Side-chain swaps in a nanobody against a Shigella pilotin

The site on the type 3 secretion system pilotin of Shigella flexneri poses a problem of mixed chemistry. Its strands and loops carry greasy valines and isoleucines alongside asparagines, lysines and other polar residues, so a binder has to cover hydrocarbon without stranding groups that would otherwise bond to water. All structures and binding outcomes here are computed predictions, and none comes from an experiment.

Target sequence: CALKSSSNSEKEWHIVPVSKDYFSIPNDLLWSFNTTNKSINVYSKCISGKAVYSFNAGKFMGNFNVKEVDGCFMDAQKIAIDKLFSMLKDGVVLKGNKINDTILIEKDGEVKLKLIRGI

Starting nanobody: EVQLLESGGGEVQPGGSLRLSCAASGFQFRFFDMSWYRQAPGKQREWVSTILFRGSTYYAESVKGRFTISRDNAKNTLYLQMSSLRAEDTAVYYCATLFIEDRDITDESNYDYWGQGTLVTVKP

This is the structural model for those sequences.
């Protein structure tokens, strides 16, 4: 599917692990959002997690309704994905990084992942 | 497991050239800034060059115009092309990666993973 191979939409961000707890995150996982209705989709060919999010003073929170294709992920990937959605439900801080045009996802003062657009 | 493995070091005459390689694995190489550092005998490890994941390059003043950093994301490999080599370039060369890219690239304490190093000797 052409949609599965495209990651260069200005609305789409690559989700890239920084903390070792997230190294098993699938390398095709994308982040897209609509600021008008505050909706977000975290998705790949194998998963779609959707939420209406809150974002206030840099603090992001979203309780995701997740749909997953059976048999698509190894156990370690499932664990990392579950940790990601749990962390986002609990709340994170998003910080911009102008040097590389990225967004850092922080929890408890530690960078866990980054969002990278346009690559 | 993150691994960085340097190669391409050796002995060379003054004015000669060498190309160093750093093979990376265990992380999504294409999304991370990469650097070369070097350590001469009896000296502190010093920053040599950085390439950002989007392609911008930076060099220490002592190597500008003589060294070229590059990367091949398809091969997960970082390169350092060294030309016009001098005796003061003799050092163990290390590649390193900075997972949190909002930190000072010239401060070695900010780097998360390091290779074992490859020795470059420029004969007097």
């Amino acid at each position: 599917c052409a949609l599965k191979s495209s990651s260069n939409s200005e609305k789409e961000w690559h989700i890239v692990p920084v903390s070792k707890d997230y190294f098993s995150i699938p390398n095709d996982l994308l982040w897209s959002f609509n600021t008008t209705n505050k909706s977000i989709n975290v998705y790949s060919k194998c998963i779609s997690g959707k939420a209406v999010y809150s974002f206030n003073a840099g603090k992001f929170m979203g309780n995701f309704n997740v749909k997953e294709v059976d048999g698509c992920f190894m156990d370690a990937q499932k664990i990392a994905i579950d940790k990601l959605f749990s962390m986002l439900k609990d709340g994170v801080v998003l910080k911009g990084n102008k040097i590389n045009d990225t967004i850092l996802i922080e929890k408890d003062g530690e960078v866990k992942l980054k969002l990278i657009r346009g690559i | 497991e993150v691994q960085l493995l340097e190669s391409g070091g050796g002995e060379v005459q003054p004015g000669g050239s060498l190309r160093l390689s750093c093979a990376a694995s265990g992380f999504q190489f294409r999304f991370f800034d990469m650097s070369w550092y070097r350590q001469a005998p009896g000296k502190q490890r010093e920053w040599v060059s950085t390439i950002l994941f989007r392609g911008s390059t930076y060099y220490a003043e002592s190597v500008k115009g003589r060294f070229t950093i590059s990367r091949d994301n398809a091969k997960n490999t970082l390169y350092l092309q060294m030309s016009s080599l001098r005796a003061e370039d003799t050092a163990v060369y290390y590649c390193a990666t900075l997972f949190i890219e909002d930190r000072d690239i010239t401060d070695e304490s900010n780097y998360d993973y390091w290779g074992q190093g490859t020795l470059v000797t420029v004969k007097p």

Numbering is sequential along each chain and follows no antibody scheme. Each mutant is compared with the reference, meaning the best design so far.

L52R, in CDR2, improves predicted binding and becomes the reference. The binder's Leu52 only grazes target Ile99 and Asn100, whereas arginine rests against Ile99, and binder Glu101 now reaches that residue too. No salt bridge to the arginine appears, so its long aliphatic stem may be what helps.

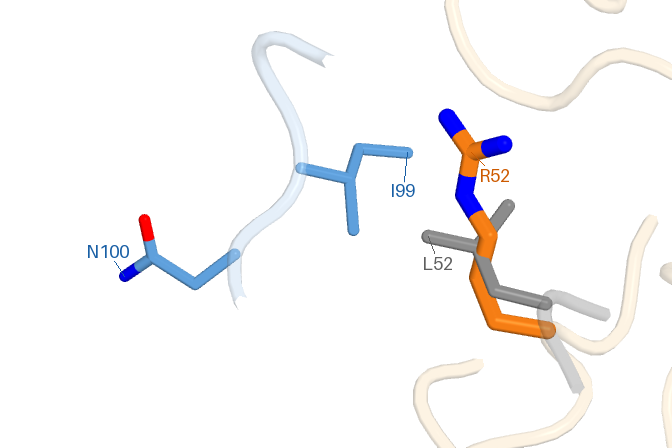
L52R beside target Ile99 and Asn100, with the old side chain in gray, the new one in orange and target residues in blue. These views use one predicted model apiece and draw its polar contacts as dashes; the discussion ignores those that don't recur across predictions.

E101T, in CDR3, leaves predicted binding essentially unchanged, so glutamate stays. Glu101 hydrogen-bonds to target Asn97 and Thr102, leans on Ile99 and forms a salt bridge with Lys114. Threonine keeps a bond to Asn97 and trades the rest for packing and hydrogen bonding at target Asn100, which may offset the lost charge pair.

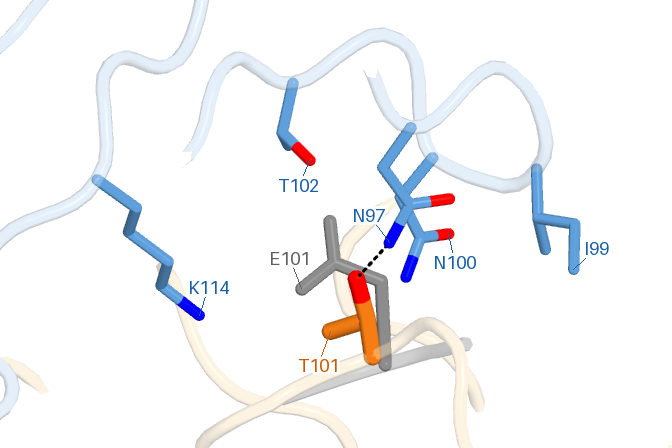
E101T with target Asn97, Asn100, Thr102 and Lys114.

E101P ranks worse. Proline lies against target Asn97, Ile99 and Leu104, and its backbone bonds to Asn97, but its ring cannot replace the carboxylate's links to Thr102 and Lys114. Nonpolar contact seems a poor exchange for them.

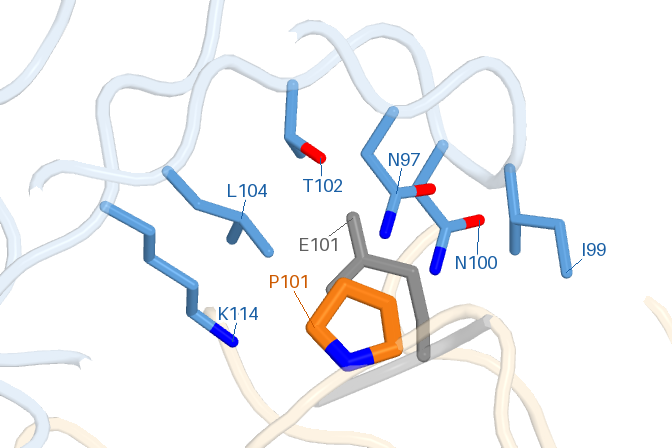
E101P with target Asn97, Ile99, Leu104 and Lys114.

With F53W, in CDR2, predicted binding is reduced. Phe53 sits against target Ile116 and Ile119, while tryptophan touches Ile116 and Asn100. Binder Phe31 also loses target His14 and Ile119, suggesting that the larger ring unsettles the packing nearby.

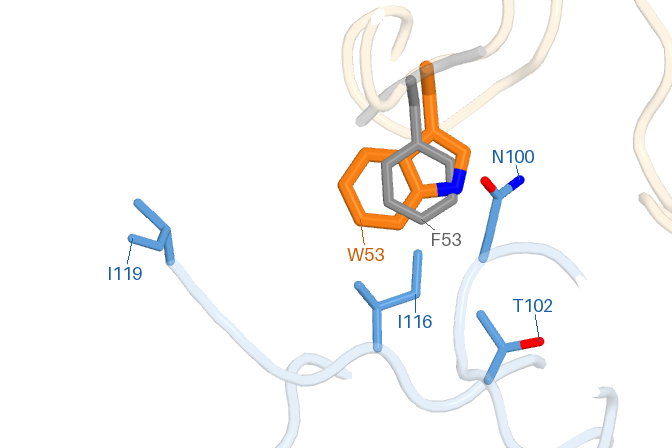
F53W among target Asn100, Thr102, Ile116 and Ile119.

I100A, in CDR3, also ranks worse. The binder's Ile100 meets target Val111 on a strand, but alanine loses that contact and only brushes Val18. The backbone hydrogen bond from binder Phe99 to target Lys114 goes as well. A new salt bridge between binder Asp102 and target Lys95 apparently does not make up the difference.

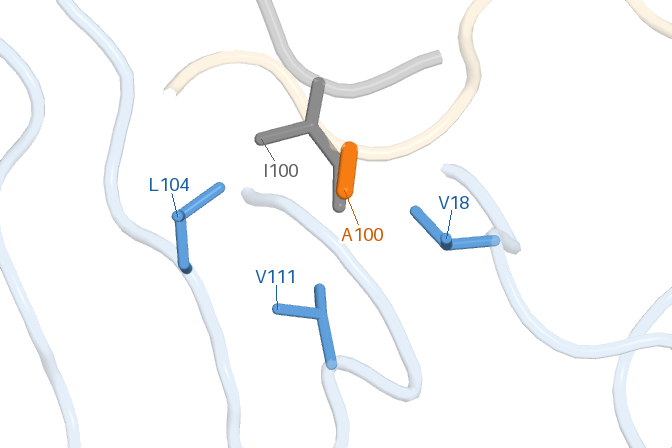
I100A near target Val18, Leu104 and Val111.

E101Y reduces predicted binding. Tyrosine spreads over target Asn97, Ile99, Asn100, Thr102 and Lys114, but the salt bridge to Lys114 becomes a hydrogen bond, and the bonds to Asn97 and Thr102 disappear. Binder Phe99 again loses its backbone bond. Broad coverage seems to matter less here than well-placed polar groups.

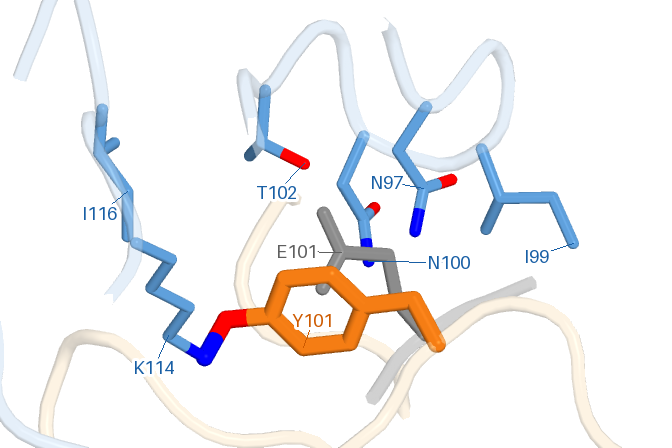
E101Y with target Asn97, Ile99, Asn100, Thr102 and Lys114.

Y113E, in CDR3, ranks about level with the reference and is not kept. Tyr113 makes only glancing contact with target Lys20 and Phe23, and glutamate forms a salt bridge with Lys20. That gain may be cancelled elsewhere, since binder Phe99 and Glu101 lose their hydrogen bonds to target Lys114 and Asn97, respectively.

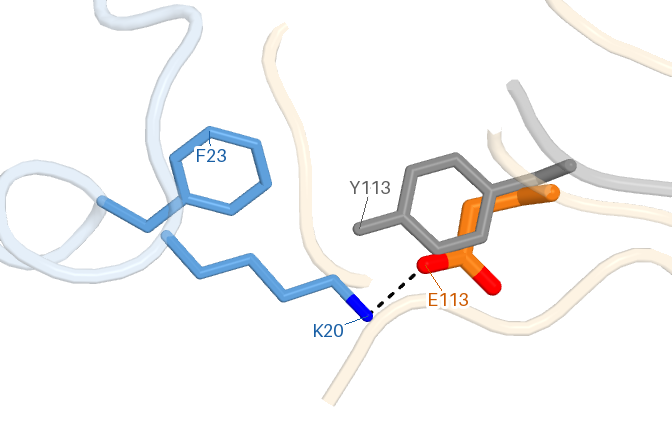
Y113E beside target Lys20 and Phe23.

Q28Y, in CDR1, ranks worse. Gln28 simply rests on target Asn27. Tyrosine adds packing against target Val16 and Pro17 and hydrogen-bonds to the backbone of Ile25 and Asn27. These contacts look like gains and do not explain the result.

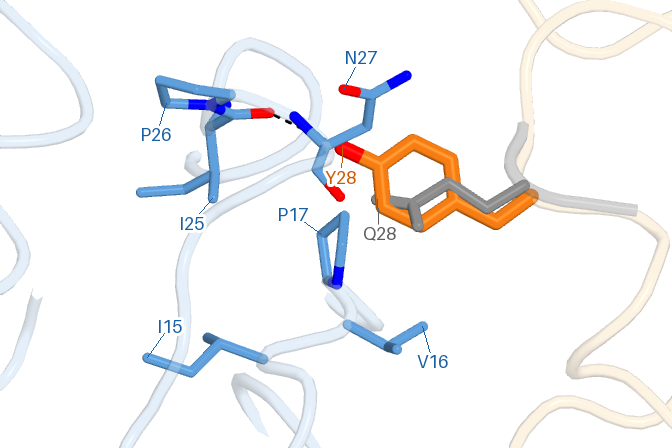
Q28Y with target Val16, Pro17, Ile25 and Asn27.

Predicted binding is slightly reduced by Q28W. The indole extends beyond target Asn27 to Val16, Pro17, Ile25 and Pro26, and bonds to the backbone of Phe23. Meanwhile binder Phe31 loses target His14, and binder Phe53 loses target Ile119. The added contact may come at the expense of fit elsewhere.

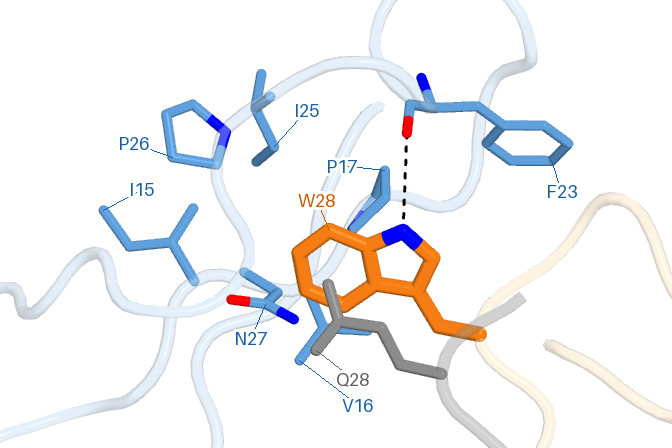
Q28W with target Val16, Pro17, Phe23, Ile25, Pro26 and Asn27.

E101D ranks better and joins L52R in the reference. Aspartate, a methylene shorter than glutamate, keeps the salt bridge with target Lys114. It gives up the hydrogen bonds to target Asn97 and Thr102 and the contact with Ile99, instead bonding to Asn100 and nestling against Asn100 and Thr102. A plausible reading is that it unites threonine's hold on Asn100 with glutamate's charge.

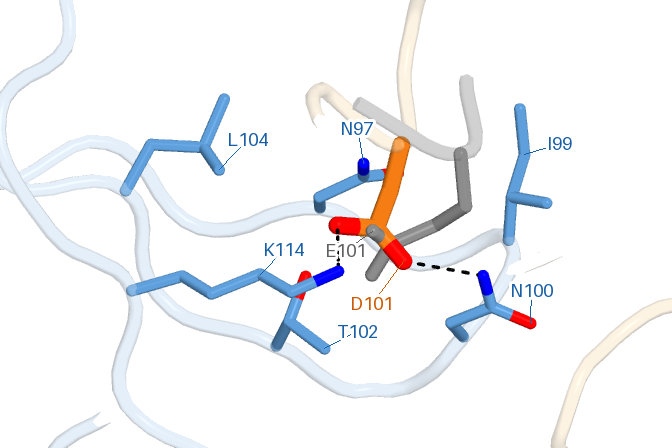
E101D with target Asn97, Asn100, Thr102 and Lys114.

Q28L makes no clear difference to predicted binding, and glutamine is retained. Leucine only skims target Val16, Pro17 and Asn27, where glutamine lies firmly against Asn27. That contact therefore seems to contribute little.

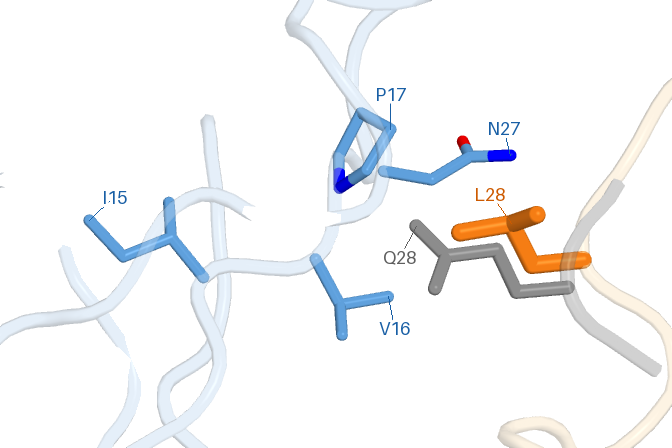
Q28L near target Val16, Pro17 and Asn27.

D101M ranks far worse. Methionine still touches target Thr102 and Lys114, but has neither the salt bridge nor the hydrogen bond to Asn100. Binder Asp33 also loses its bond to target Asn100, and binder Arg52 leaves target Ile99. A nonpolar chain here appears to undo a wider network around this target loop.

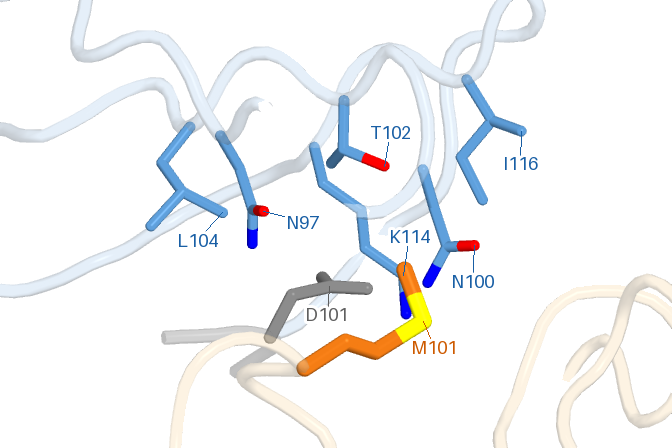
D101M with target Asn100, Thr102 and Lys114.

R52Q sharply reduces predicted binding. Glutamine hardly reaches target Ile99 and Asn100, much like the original leucine, so arginine's packing is lost. Binder Asp101 also shifts its hydrogen bond from target Asn100 to Thr102. Position 52 may thus influence how CDR3 meets the target.

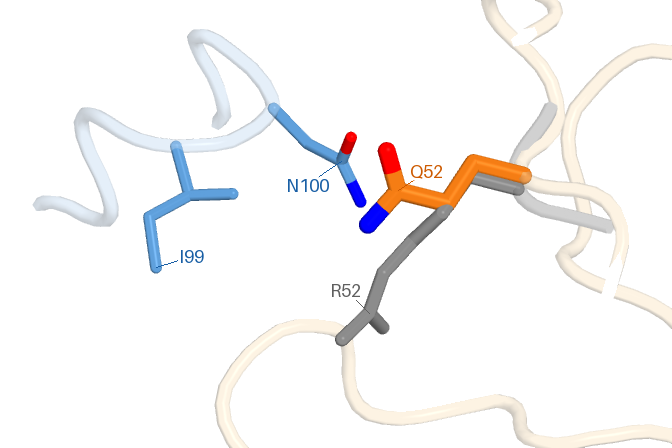
R52Q beside target Ile99 and Asn100.

R54Y, in CDR2, ranks far below the reference. Arg54 lies against target Asn100 and hydrogen-bonds to the backbone of Asn100 and Arg117, a role suited to a flexible chain tipped with hydrogen-bond donors. Tyrosine finds no lasting contact. The links from binder Asp33 to target Asn100 and from binder Arg52 to target Ile99 also vanish, so Arg54 probably anchors this region.

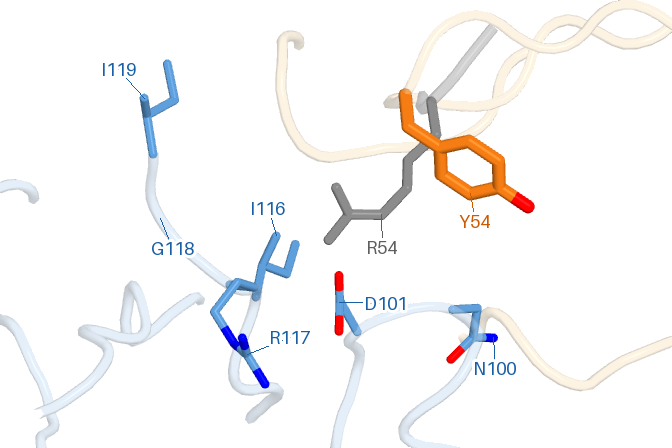
R54Y with target Asn100, Asp101, Arg117 and Ile119.

R52S brings a large drop in predicted binding. Serine appears too short to reach target Ile99 as arginine does, and it holds on to nothing else. Target Asn100 also loses its bond to binder Asp33 and its packing with binder Phe53 and Arg54, again suggesting that these contacts depend on one another.

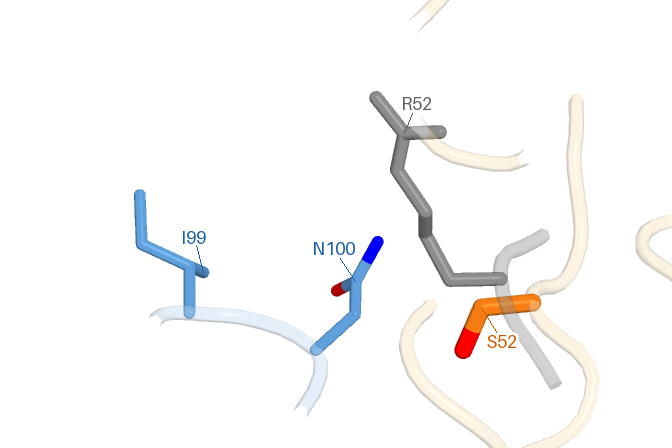
R52S beside target Ile99 and Asn100.

R52Y ranks worse, though less severely than the glutamine and serine mutants. Tyrosine preserves the packing against target Ile99, which may limit the damage, but binder Asp101 again trades its bond to target Asn100 for one to Thr102. Reaching Ile99 seems to be only part of arginine's contribution, and its shape or charge may matter too.

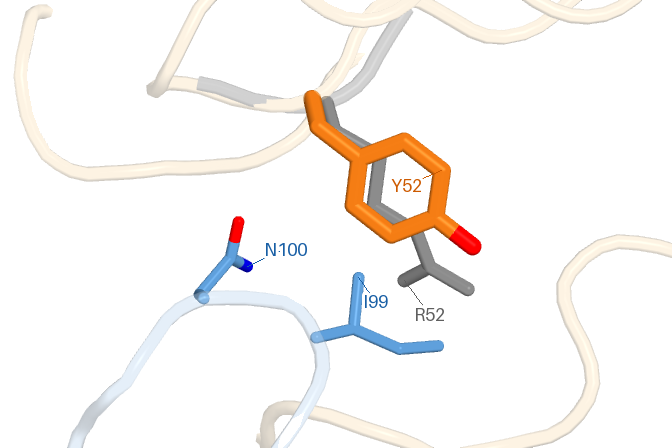
R52Y beside target Ile99 and Asn100.

Predicted binding is reduced with R54L. Leucine finds a hydrophobic partner in target Ile119 but cannot make arginine's hydrogen bonds to the target backbone, and binder Asp33 and Phe53 both let go of target Asn100. Retaining some contact may explain why it costs less than tyrosine at this position.

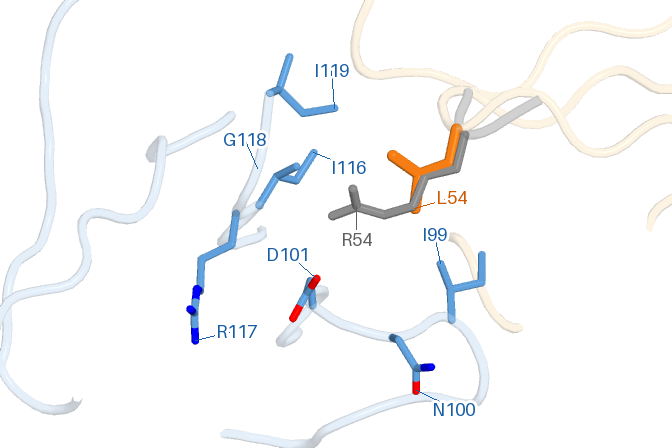
R54L with target Asn100, Arg117 and Ile119.

F53L improves predicted binding and is kept. Leucine maintains phenylalanine's packing against target Asn100 and Ile116 and drops the contact with Thr102, while binder Arg54 gains a hydrogen bond to the backbone of target Asp101. Given the result with tryptophan, a smaller side chain may let the neighbouring residues settle better. The added bond also appears in mutants that do not improve, so it is unlikely to be the whole explanation.

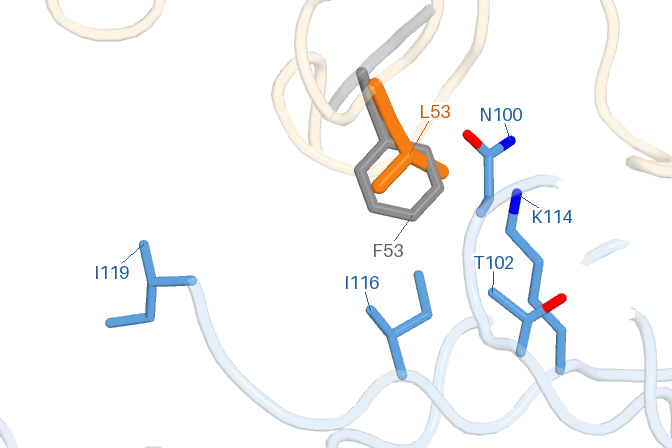
F53L among target Asn100, Thr102, Ile116 and Ile119.

The best design overall is L52R+F53L+E101D. It ranks far better than the starting nanobody, and its interface is predicted with confidence.

Final sequence: EVQLLESGGGEVQPGGSLRLSCAASGFQFRFFDMSWYRQAPGKQREWVSTIRLRGSTYYAESVKGRFTISRDNAKNTLYLQMSSLRAEDTAVYYCATLFIDDRDITDESNYDYWGQGTLVTVKP

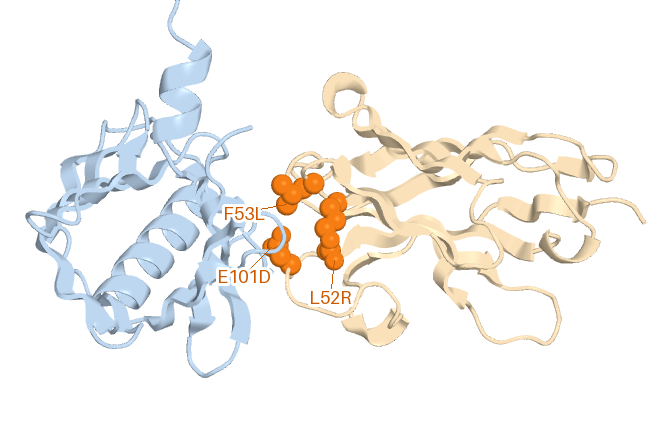
The whole final complex, with the target in pale blue, the binder in pale orange and the side chains of L52R+F53L+E101D as orange spheres.

The predictions favor a binder that engages the target's Ile99 and Asn100 loop and the strand residue Lys114 together. On the binder, this means arginine at 52 to lie along Ile99, arginine at 54 to bond to the target backbone at Asn100, Asp101 and Arg117, and a short acid at 101 to link Asn100 with Lys114. Position 53 does best with a modest hydrophobe, leucine, against target Ile116, and position 100 prefers isoleucine to alanine for covering target Val18 and Val111.

Other modelled contacts come from residues that are never swapped, so their preferences are untested. Binder Phe31, Phe32 and Phe99 between them cover target His14, Val16, Val18, Phe23 and Ile116, and binder Asp33 bonds to target Asn100.

The predictions argue against replacing either arginine, putting nonpolar or aromatic side chains at binder position 101, enlarging 53 to tryptophan, or placing large rings at 28. Leucine at 28 and glutamate at 113 are tolerated without gain. At this site, added contact alone does little for predicted binding, and side chains of suitable length that preserve the polar network fare best.